# Antibody Fv variants against a Bacillales HeH/LEM domain-containing protein

Target, a HeH/LEM domain-containing protein from Bacillales: MPFNVVLAKNAKVNGKRYKSGQTAENVSDELFEELEERGLVTSHEAVENNDDKLPDYKKITADQIKEQLAKLEIDFEGVADKKDLYALLEEALKKEGE

Starting Fv (heavy-chain residues prefixed H:, light-chain L:, target unprefixed; each chain numbered sequentially): VH: QVQLQQPGAELVKPGASVKLSCKASGYTFTKHLMHWVKQRPGRGLEWIGRIDPKNGKTKYNEKFKSKATLTVDKPSSTAYMQLSSLTSEDSAVYYCARMEGFSITGGNYWGQGTTLTVSS VL: QAVVTQESALTTSPGETVTLTCRSSTGAITLLDAVNWVQEKPDHLFTGLIGGTDRRYPGVPARFSGSLIGDKAALTITGAQTEDEAIYFCALRDGRPWVFGGGTKLTVL

In silico complex, binder last:
């Protein structure tokens, strides 16, 4: 289960540089344990559980995304880019899961 | 090892309410959603809803919104489903289950079910 | 809400390959439907087999595989064994709620 981790010191996490007090998001269990062992964690919060983590957008088509949006009655008029359609679907599923 | 423990049977009268329990062990209770499923003979399975034990947030099948209420008790790692205004249509086996949608990393685990009999 | 349809019963023999299917009334099944396959054995023993349409849950034997075939989801058992005699349910997300199929009774003779 991933964590959002507030860093105690400057650190590189998942290839990105962070300063003390900044939050590294979506840190894996293995990496979190490593950061904690090294004294790099000020605080942490488990990422909220959800069942709406979609497959890689590269494995699905724009038409498939549009079909799902239509089932959810979400307007996608004017949204042409597959990445934007995918983001719209992700947002719609989060809102529906509250 | 992951286990979801449910009482084997409950016998209740029409019009009453019942609170079914599901005690989780073998994992961190707050890290996974808990789902509830209804099974009647010859009628397959119906998803009732799910609860996030971390924050108590729920989602229900529309069919069950006025029937079922899902809660958790974090200290005891126990999920509950209350069924209200019971009728013979509520006689079924009820399962708690740890299910995932698109991911498989958390696994898929089911309780053994509670057989609820609503009898006048 | 979708109606999810499965074969009511299938018969196979030990060592044979058998394919169970799952169809949605709302259209072709895709990866976005998050198909799951679960096995029910006697006395309400449920075991998850496949999640995310085509991935085995940890500890599930390699003879079980999930796929999309045309408009349907499929569970294939390659080299069926006598202990595979069970009821198999597919479940999918229809926009929001989980919807289960009616289950396929698999007999292994």
């Amino acid at each position: 289960m991933p964590f959002n981790v507030v860093l105690a010191k400057n650190a590189k996490v998942n290839g990105k540089r962070y300063k003390s007090g900044q939050t590294a998001e979506n840190v894996s269990d293995e990496l979190f344990e490593e950061l904690e062992e090294r004294g790099l964690v000020t605080s942490h919060e488990a990422v909220e559980n959800n069942d709406d983590k979609l497959p890689d957008y590269k494995k699905i088509t724009a038409d498939q995304i549009k079909e799902q949006l239509a089932k959810l009655e979400i307007d996608f008029e004017g949204v042409a880019d597959k990445k934007d359609l995918y983001a719209l679907l992700e947002e719609a599923l989060k809102k529906e899961g509250e | 090892q992951v286990q979801l423990q449910q009482p084997g049977a409950e016998l209740v009268k029409p019009g009453a309410s019942v609170k079914l329990s599901c005690k989780a062990s073998g994992y961190t209770f707050t890290k996974h959603l808990m789902h509830w499923v209804k099974q009647r003979p010859g009628r397959g399975l119906e998803w009732i809803g799910r609860i996030d034990p971390k924050n108590g947030k729920t989602k229900y099948n529309e069919k069950f919104k006025s029937k079922a209420t899902l809660t958790v008790d974090k200290p005891s790692s126990t999920a509950y489903m209350q069924l209200s205004s019971l009728t013979s249509e509520d006689s079924a086996v009820y399962y708690c289950a740890r299910m995932e949608g698109f991911s498989i990393t958390g696994g898929n685990y089911w309780g053994q079910g509670t057989t609820l009999t609503v009898s006048s | 809400q979708a109606v999810v349809t499965q074969e009511s019963a299938l018969t196979t023999s030990p060592g044979e390959t058998v394919t169970l299917t799952c169809r949605s009334s709302t259209g072709a099944i895709t990866l976005l439907d998050a198909v799951n396959w679960v096995q029910e054995k006697p006395d309400h023993l449920f075991t998850g087999l496949i999640g995310g349409t085509d991935r085995r849950y940890p500890g599930v034997p390699a003879r079980f595989s999930g796929s999309l075939i045309g408009d349907k989801a499929a569970l294939t058992i390659t080299g069926a064994q006598t202990e595979d005699e069970a009821i198999y349910f597919c479940a999918l997300r229809d926009g929001r709620p989980w919807v289960f199929g009616g289950g396929t009774k698999l007999t292994v003779l």

All structures and binding outcomes here were predicted, and none was measured.

## CDR-H2 and the light-chain loops

The first candidate, pairing H:Lys59Asn with L:Arg93His, ranked lower than the starting design. H:Lys59 in CDR-H2 had only grazed Glu96, whereas L:Arg93 in CDR-L3 had formed salt bridges with Asp51 and Asp52 and a hydrogen bond to the Asp51 backbone. The candidate could not be placed reliably. A shorter, mostly neutral histidine may have suited that acidic loop poorly, but neither mutation was tested alone.

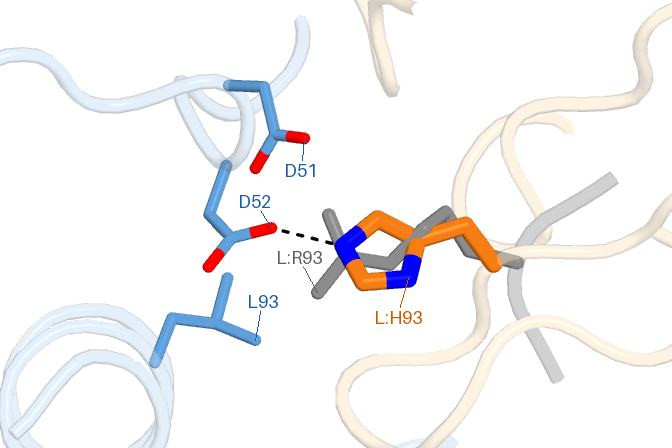
L:Arg93His near Asp51, Asp52 and Leu93, with the old side chain gray, the new one orange and target residues blue. In every panel, a dashed line is a polar contact in that particular model; only those that persist from model to model count as bonds in the text.

L:Leu31Lys was predicted to weaken binding greatly. This CDR-L1 leucine had rested against Pro55, Lys59 and Ile60, and the lysine variant had no dependable binding geometry. A positive charge was probably unwelcome on a largely nonpolar surface beside another lysine.

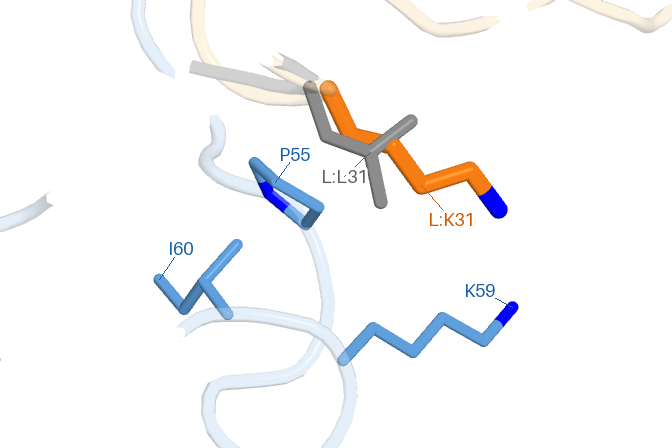
L:Leu31Lys, laid onto the earlier pose, with Pro55, Lys59 and Ile60.

Next door, L:Thr30Asn was expected to help and was carried into the working design. Both side chains lay against Gln64, a polar neighbor compatible with either. The binder shifted, and H:Arg50 lost its hydrogen bond to the Gly97 backbone. These contacts did not explain the gain.

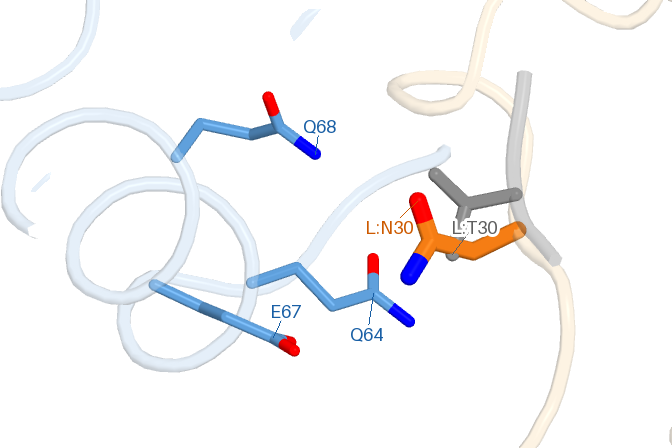
L:Thr30Asn with Gln64, Glu67 and Gln68.

## The Pro55 surface and the CDR3 loops

Together, H:Thr28Ile and L:Leu32Ala ranked far lower than the working design. H:Thr28 in CDR-H1 had made no lasting contact. L:Leu32 had nestled among Pro55, Ile60, Gln64, Ile65, Gln68 and Leu89, its backbone hydrogen-bonded to Gln68. No trustworthy complex emerged. Alanine would leave this mostly hydrophobic pocket underfilled, a likely cause, although the pairing prevented firm attribution.

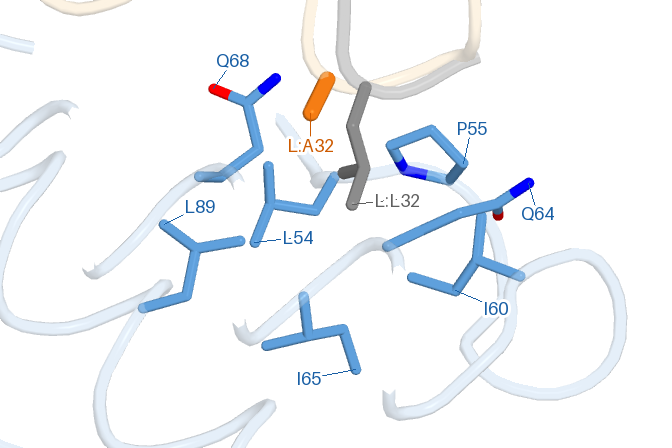
L:Leu32Ala, laid onto the earlier pose, with Pro55, Ile60, Gln64, Ile65, Gln68 and Leu89.

The combination of H:Phe102Pro and L:Arg96Ser was expected to hurt severely. H:Phe102 in CDR-H3 had covered Leu54, Pro55 and Leu93. L:Arg96 in CDR-L3 had leaned on Leu72, hydrogen-bonded to its backbone and paired with Glu96. The candidate's placement was uncertain. Both replacements removed bulk, and proline also constrains the backbone, so either could have been responsible.

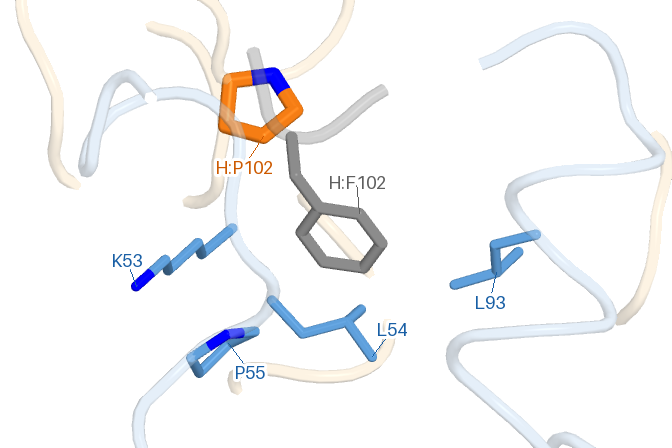
H:Phe102Pro, laid onto the earlier pose, with Lys53, Leu54, Pro55 and Leu93.

H:Ile104Val with L:Pro97Leu ranked higher, and both joined the working design. Neither CDR3 position touched the target consistently before or after, and the backbone hydrogen bond from L:Leu32 to Gln68 disappeared. An indirect effect on loop shape was possible, but the contacts offered no explanation and the mutations were not separated.

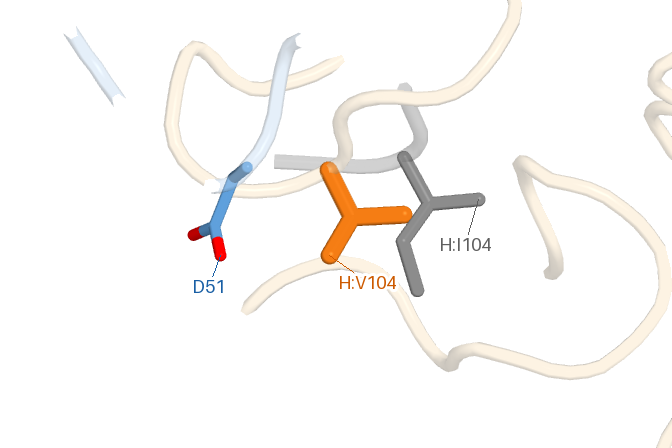
H:Ile104Val with Asp51.

L:Arg96Tyr was predicted to strengthen binding and was also retained. Tyrosine gave up arginine's salt bridge to Glu96 and lay against both Leu72 and Glu96, plausibly a good use of a broad ring with a polar tip. As the binder repositioned, H:Leu33 reached Gly97, H:Arg50 formed a salt bridge with Glu98, and H:Glu100 was no longer close to the like-charged Asp52.

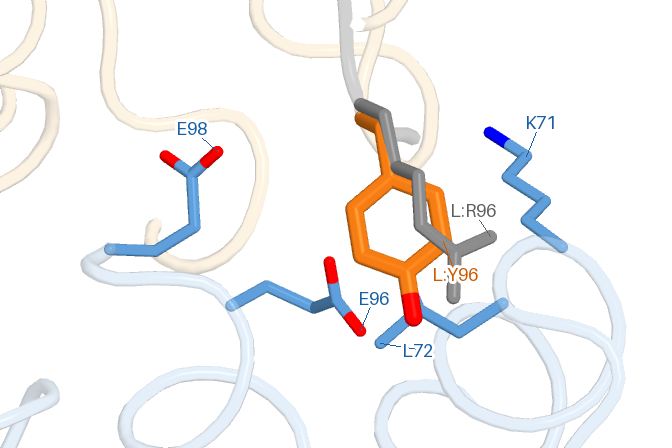
L:Arg96Tyr with Lys71, Leu72, Glu96 and Glu98.

A large drop in rank followed L:Leu32Met. Methionine kept the contacts with Pro55, Ile60 and Gln68 but lost Gln64, Ile65 and Leu89, while H:Ser103 newly met Asp52. Hydrophobicity alone was apparently insufficient, and the pocket seemed to prefer leucine's branched shape.

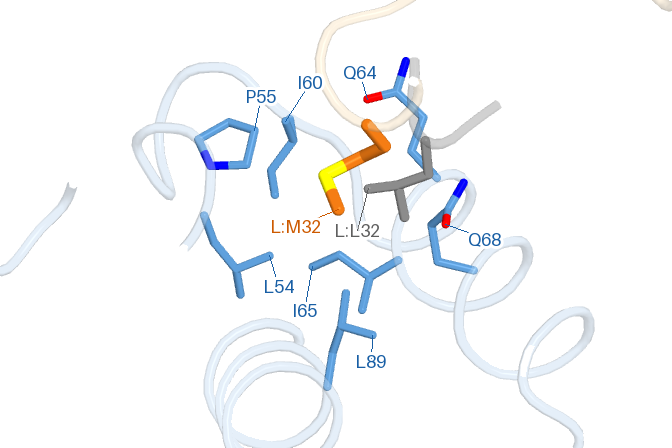
L:Leu32Met with Pro55, Ile60, Gln64, Ile65, Gln68 and Leu89.

H:Phe102Met was expected to hurt substantially. Methionine still touched Leu54 and Pro55 and added Lys53, but the binder moved, separating H:Leu33 from Gly97 and H:Arg50 from Glu98. A flat, rigid ring may have seated CDR-H3 in a way that a flexible chain could not.

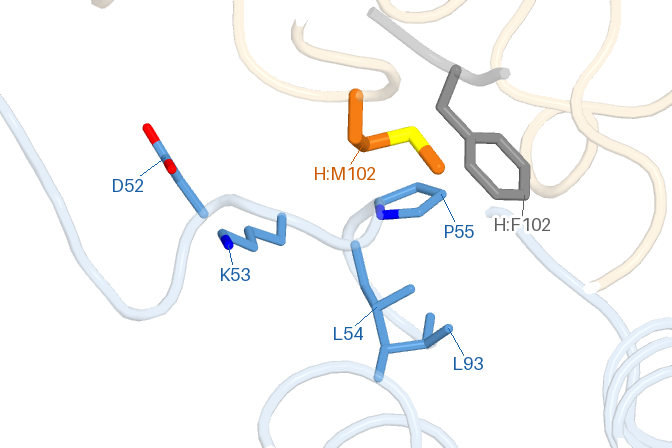
H:Phe102Met with Lys53, Leu54, Pro55 and Leu93.

## The acidic tail and the Asp51 loop

The candidate carrying L:Arg93Leu ranked lower. By this stage the arginine only brushed Gln68 and Leu93, and leucine brushed Gln68 alone. In the altered pose H:Lys31 gained a salt bridge to Glu45, but the H:Leu33–Gly97, H:Arg50–Glu98 and L:Tyr96–Leu72 contacts were lost. Arginine may have helped orient the binder on this acidic target despite little direct contact.

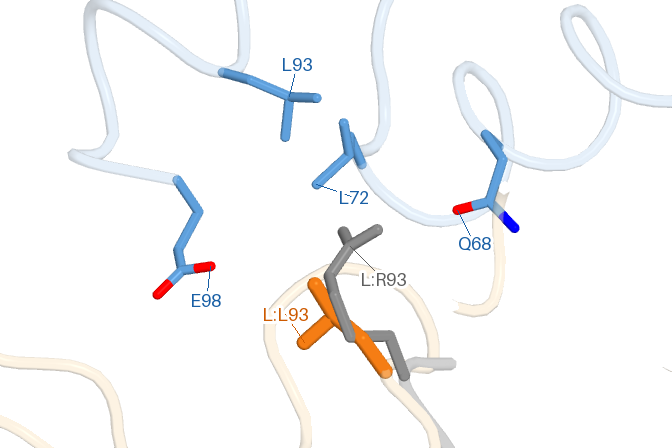
L:Arg93Leu with Gln68, Leu72, Leu93 and Glu98.

In CDR-H1, H:Leu33Phe was predicted to weaken binding. Leucine had touched Gly97 and Glu98, whereas phenylalanine reached only Gly97. H:Arg50 settled against Glu96 but lost its hydrogen bond to that residue's backbone and its salt bridge to Glu98, which was engaged by H:Lys57 instead. The larger ring may have displaced the target's tail.

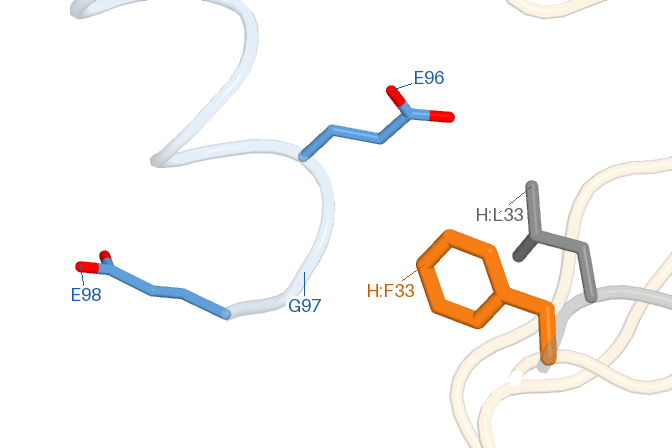
H:Leu33Phe with Glu96, Gly97 and Glu98.

H:Thr105Ile left the ranking about the same and was not kept. Both β-branched residues rested on Asp51, although the backbone hydrogen bond from this CDR-H3 position to Asp51 vanished. That bond appeared dispensable.

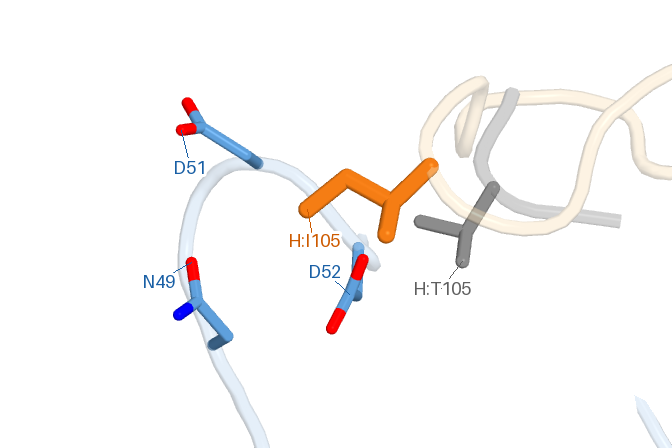
H:Thr105Ile with Asn49, Asp51 and Asp52.

## Around Gln68, Lys71 and Leu72

L:Gly95Phe ranked much lower. The CDR-L3 glycine had skimmed Gln68, Lys71 and Leu72, and with phenylalanine no binding mode was convincing. There was probably no room for a ring against this helix, or the loop needed glycine's backbone freedom.

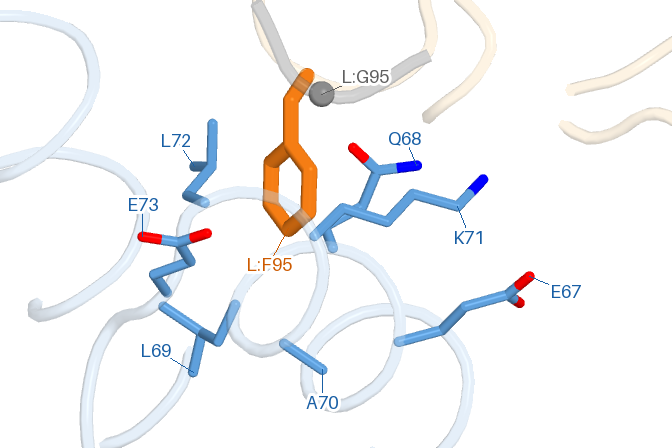
L:Gly95Phe, laid onto the earlier pose, with Gln68, Lys71 and Leu72.

The adjacent mutation L:Asp94Leu was expected to hurt. It exchanged a salt bridge with Lys71 for nonpolar contact with Lys71 and Leu72. The binder shifted, L:Arg93 paired with Asp52, and H:Leu33 and H:Arg50 lost contacts with the tail from Glu96 to Glu98. Charge complementarity seemed more valuable here than added packing.

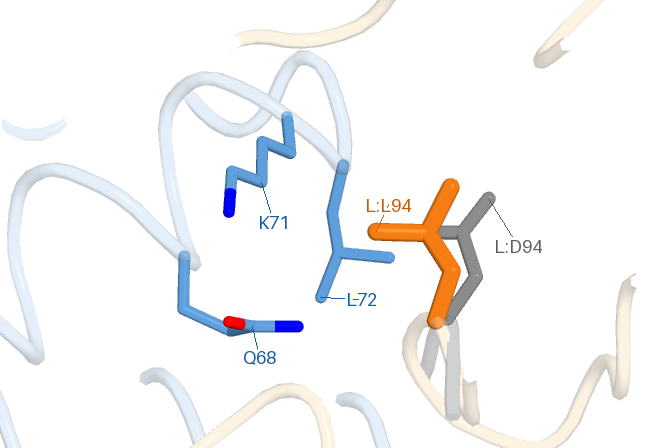
L:Asp94Leu, with the old binder laid onto the new pose, near Gln68, Lys71 and Leu72.

L:Asp33Ala made little predicted difference and was set aside. The CDR-L1 aspartate had by now only grazed Gln68, and alanine made no persistent contact. New interactions (H:Phe102 with Leu93, H:Ser103 with Asp52, L:Arg55 with the Lys53 backbone) may have offset the loss of H:Arg50's bonds to Glu96 and Glu98.

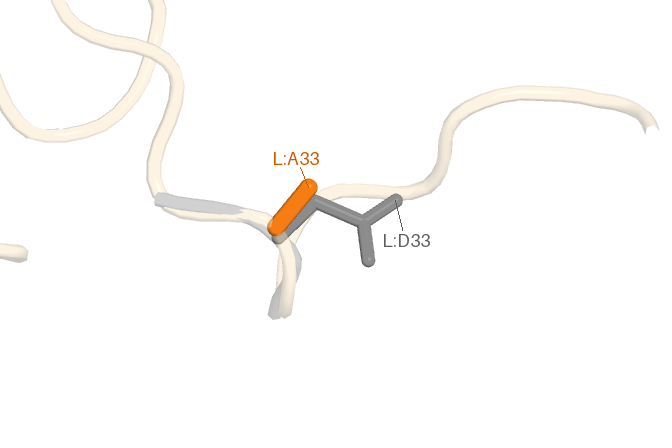
L:Asp33Ala, with the old binder laid onto the new pose and no target residue near enough to be drawn.

Combining H:Thr105Ser with the reversion L:Tyr96Arg lowered the rank. Serine lost threonine's contacts with Asp51. Arginine touched Leu72 and hydrogen-bonded to its backbone but did not engage Glu96. The pose changed, bringing H:Phe102 to Asp52 and breaking the H:Leu33–Gly97 and H:Arg50–Glu98 contacts. This agreed with the earlier preference for tyrosine, though serine may have contributed.

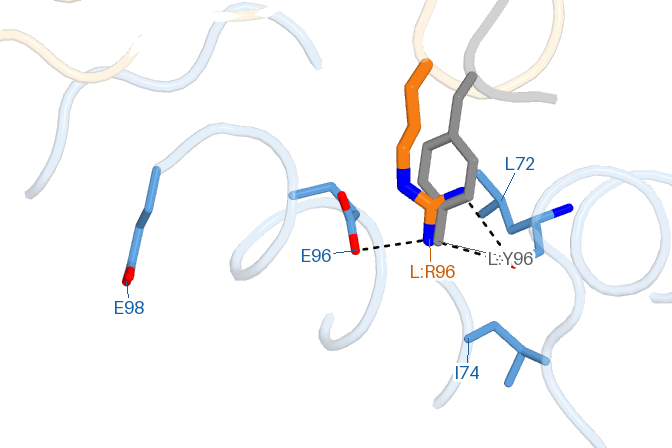
L:Tyr96Arg with Leu72, Ile74, Glu96 and Glu98.

L:Asp33Leu was predicted to strengthen binding and entered the working design. Like aspartate, leucine made only marginal contact with Gln68. Elsewhere, H:Thr28 hydrogen-bonded to Glu33, H:Leu33 met Glu96 and the H:Gly101 backbone bonded to Glu98, while H:Arg50 lost its bond to the Glu96 backbone and its salt bridge to Glu98. Because alanine had been neutral, removing the charge was apparently not enough, and leucine's bulk may have supported the surrounding loops.

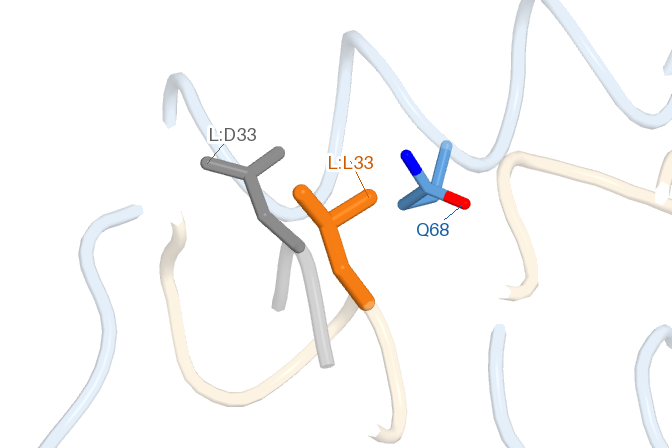
L:Asp33Leu with Gln68.

## The whole interface

The best design carried H:Ile104Val, L:Thr30Asn, L:Asp33Leu, L:Arg96Tyr and L:Pro97Leu. It ranked far higher than the start, and its interface was predicted with confidence.

Final Fv: VH: QVQLQQPGAELVKPGASVKLSCKASGYTFTKHLMHWVKQRPGRGLEWIGRIDPKNGKTKYNEKFKSKATLTVDKPSSTAYMQLSSLTSEDSAVYYCARMEGFSVTGGNYWGQGTTLTVSS VL: QAVVTQESALTTSPGETVTLTCRSSTGAINLLLAVNWVQEKPDHLFTGLIGGTDRRYPGVPARFSGSLIGDKAALTITGAQTEDEAIYFCALRDGYLWVFGGGTKLTVL

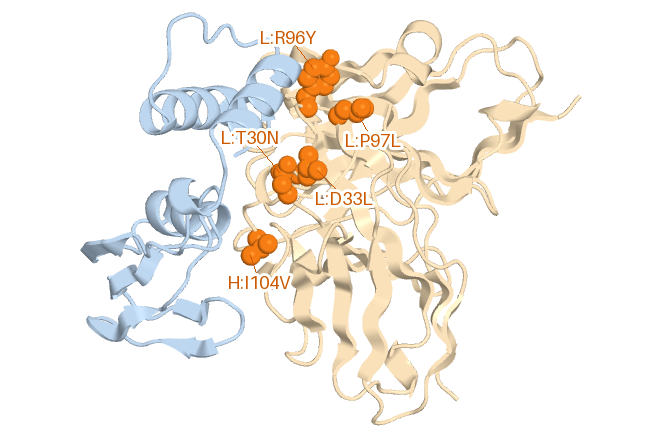
The final complex, with the target pale blue, the binder pale orange and side chains differing from the start as orange spheres.

The predictions favored closely fitted hydrophobic side chains around Pro55: L:Leu31 against Lys59 and Ile60, L:Leu32 in the pocket reaching Ile65 and Leu89, and aromatic H:Phe102 over Leu54. Along the neighboring helix, they favored L:Asn30 by Gln64, acidic L:Asp94 opposite Lys71, compact L:Gly95, and L:Tyr96 across Leu72 and Glu96. Leucine was preferred at L:33, probably for indirect reasons.

The target's acidic edges were matched by basic and hydrogen-bonding groups. In the final model, H:Lys31 paired with Glu33, H:Arg50 with Glu96 and L:Arg93 with Glu98, while CDR-H3 hydrogen-bonded to Asp51 and Asp52. These pairings varied between models and were less certain than the hydrophobic core.

The predictions disfavored lysine at L:31, methionine at L:32 or H:102, phenylalanine at L:95 or H:33, and leucine in place of the charges at L:93 and L:94.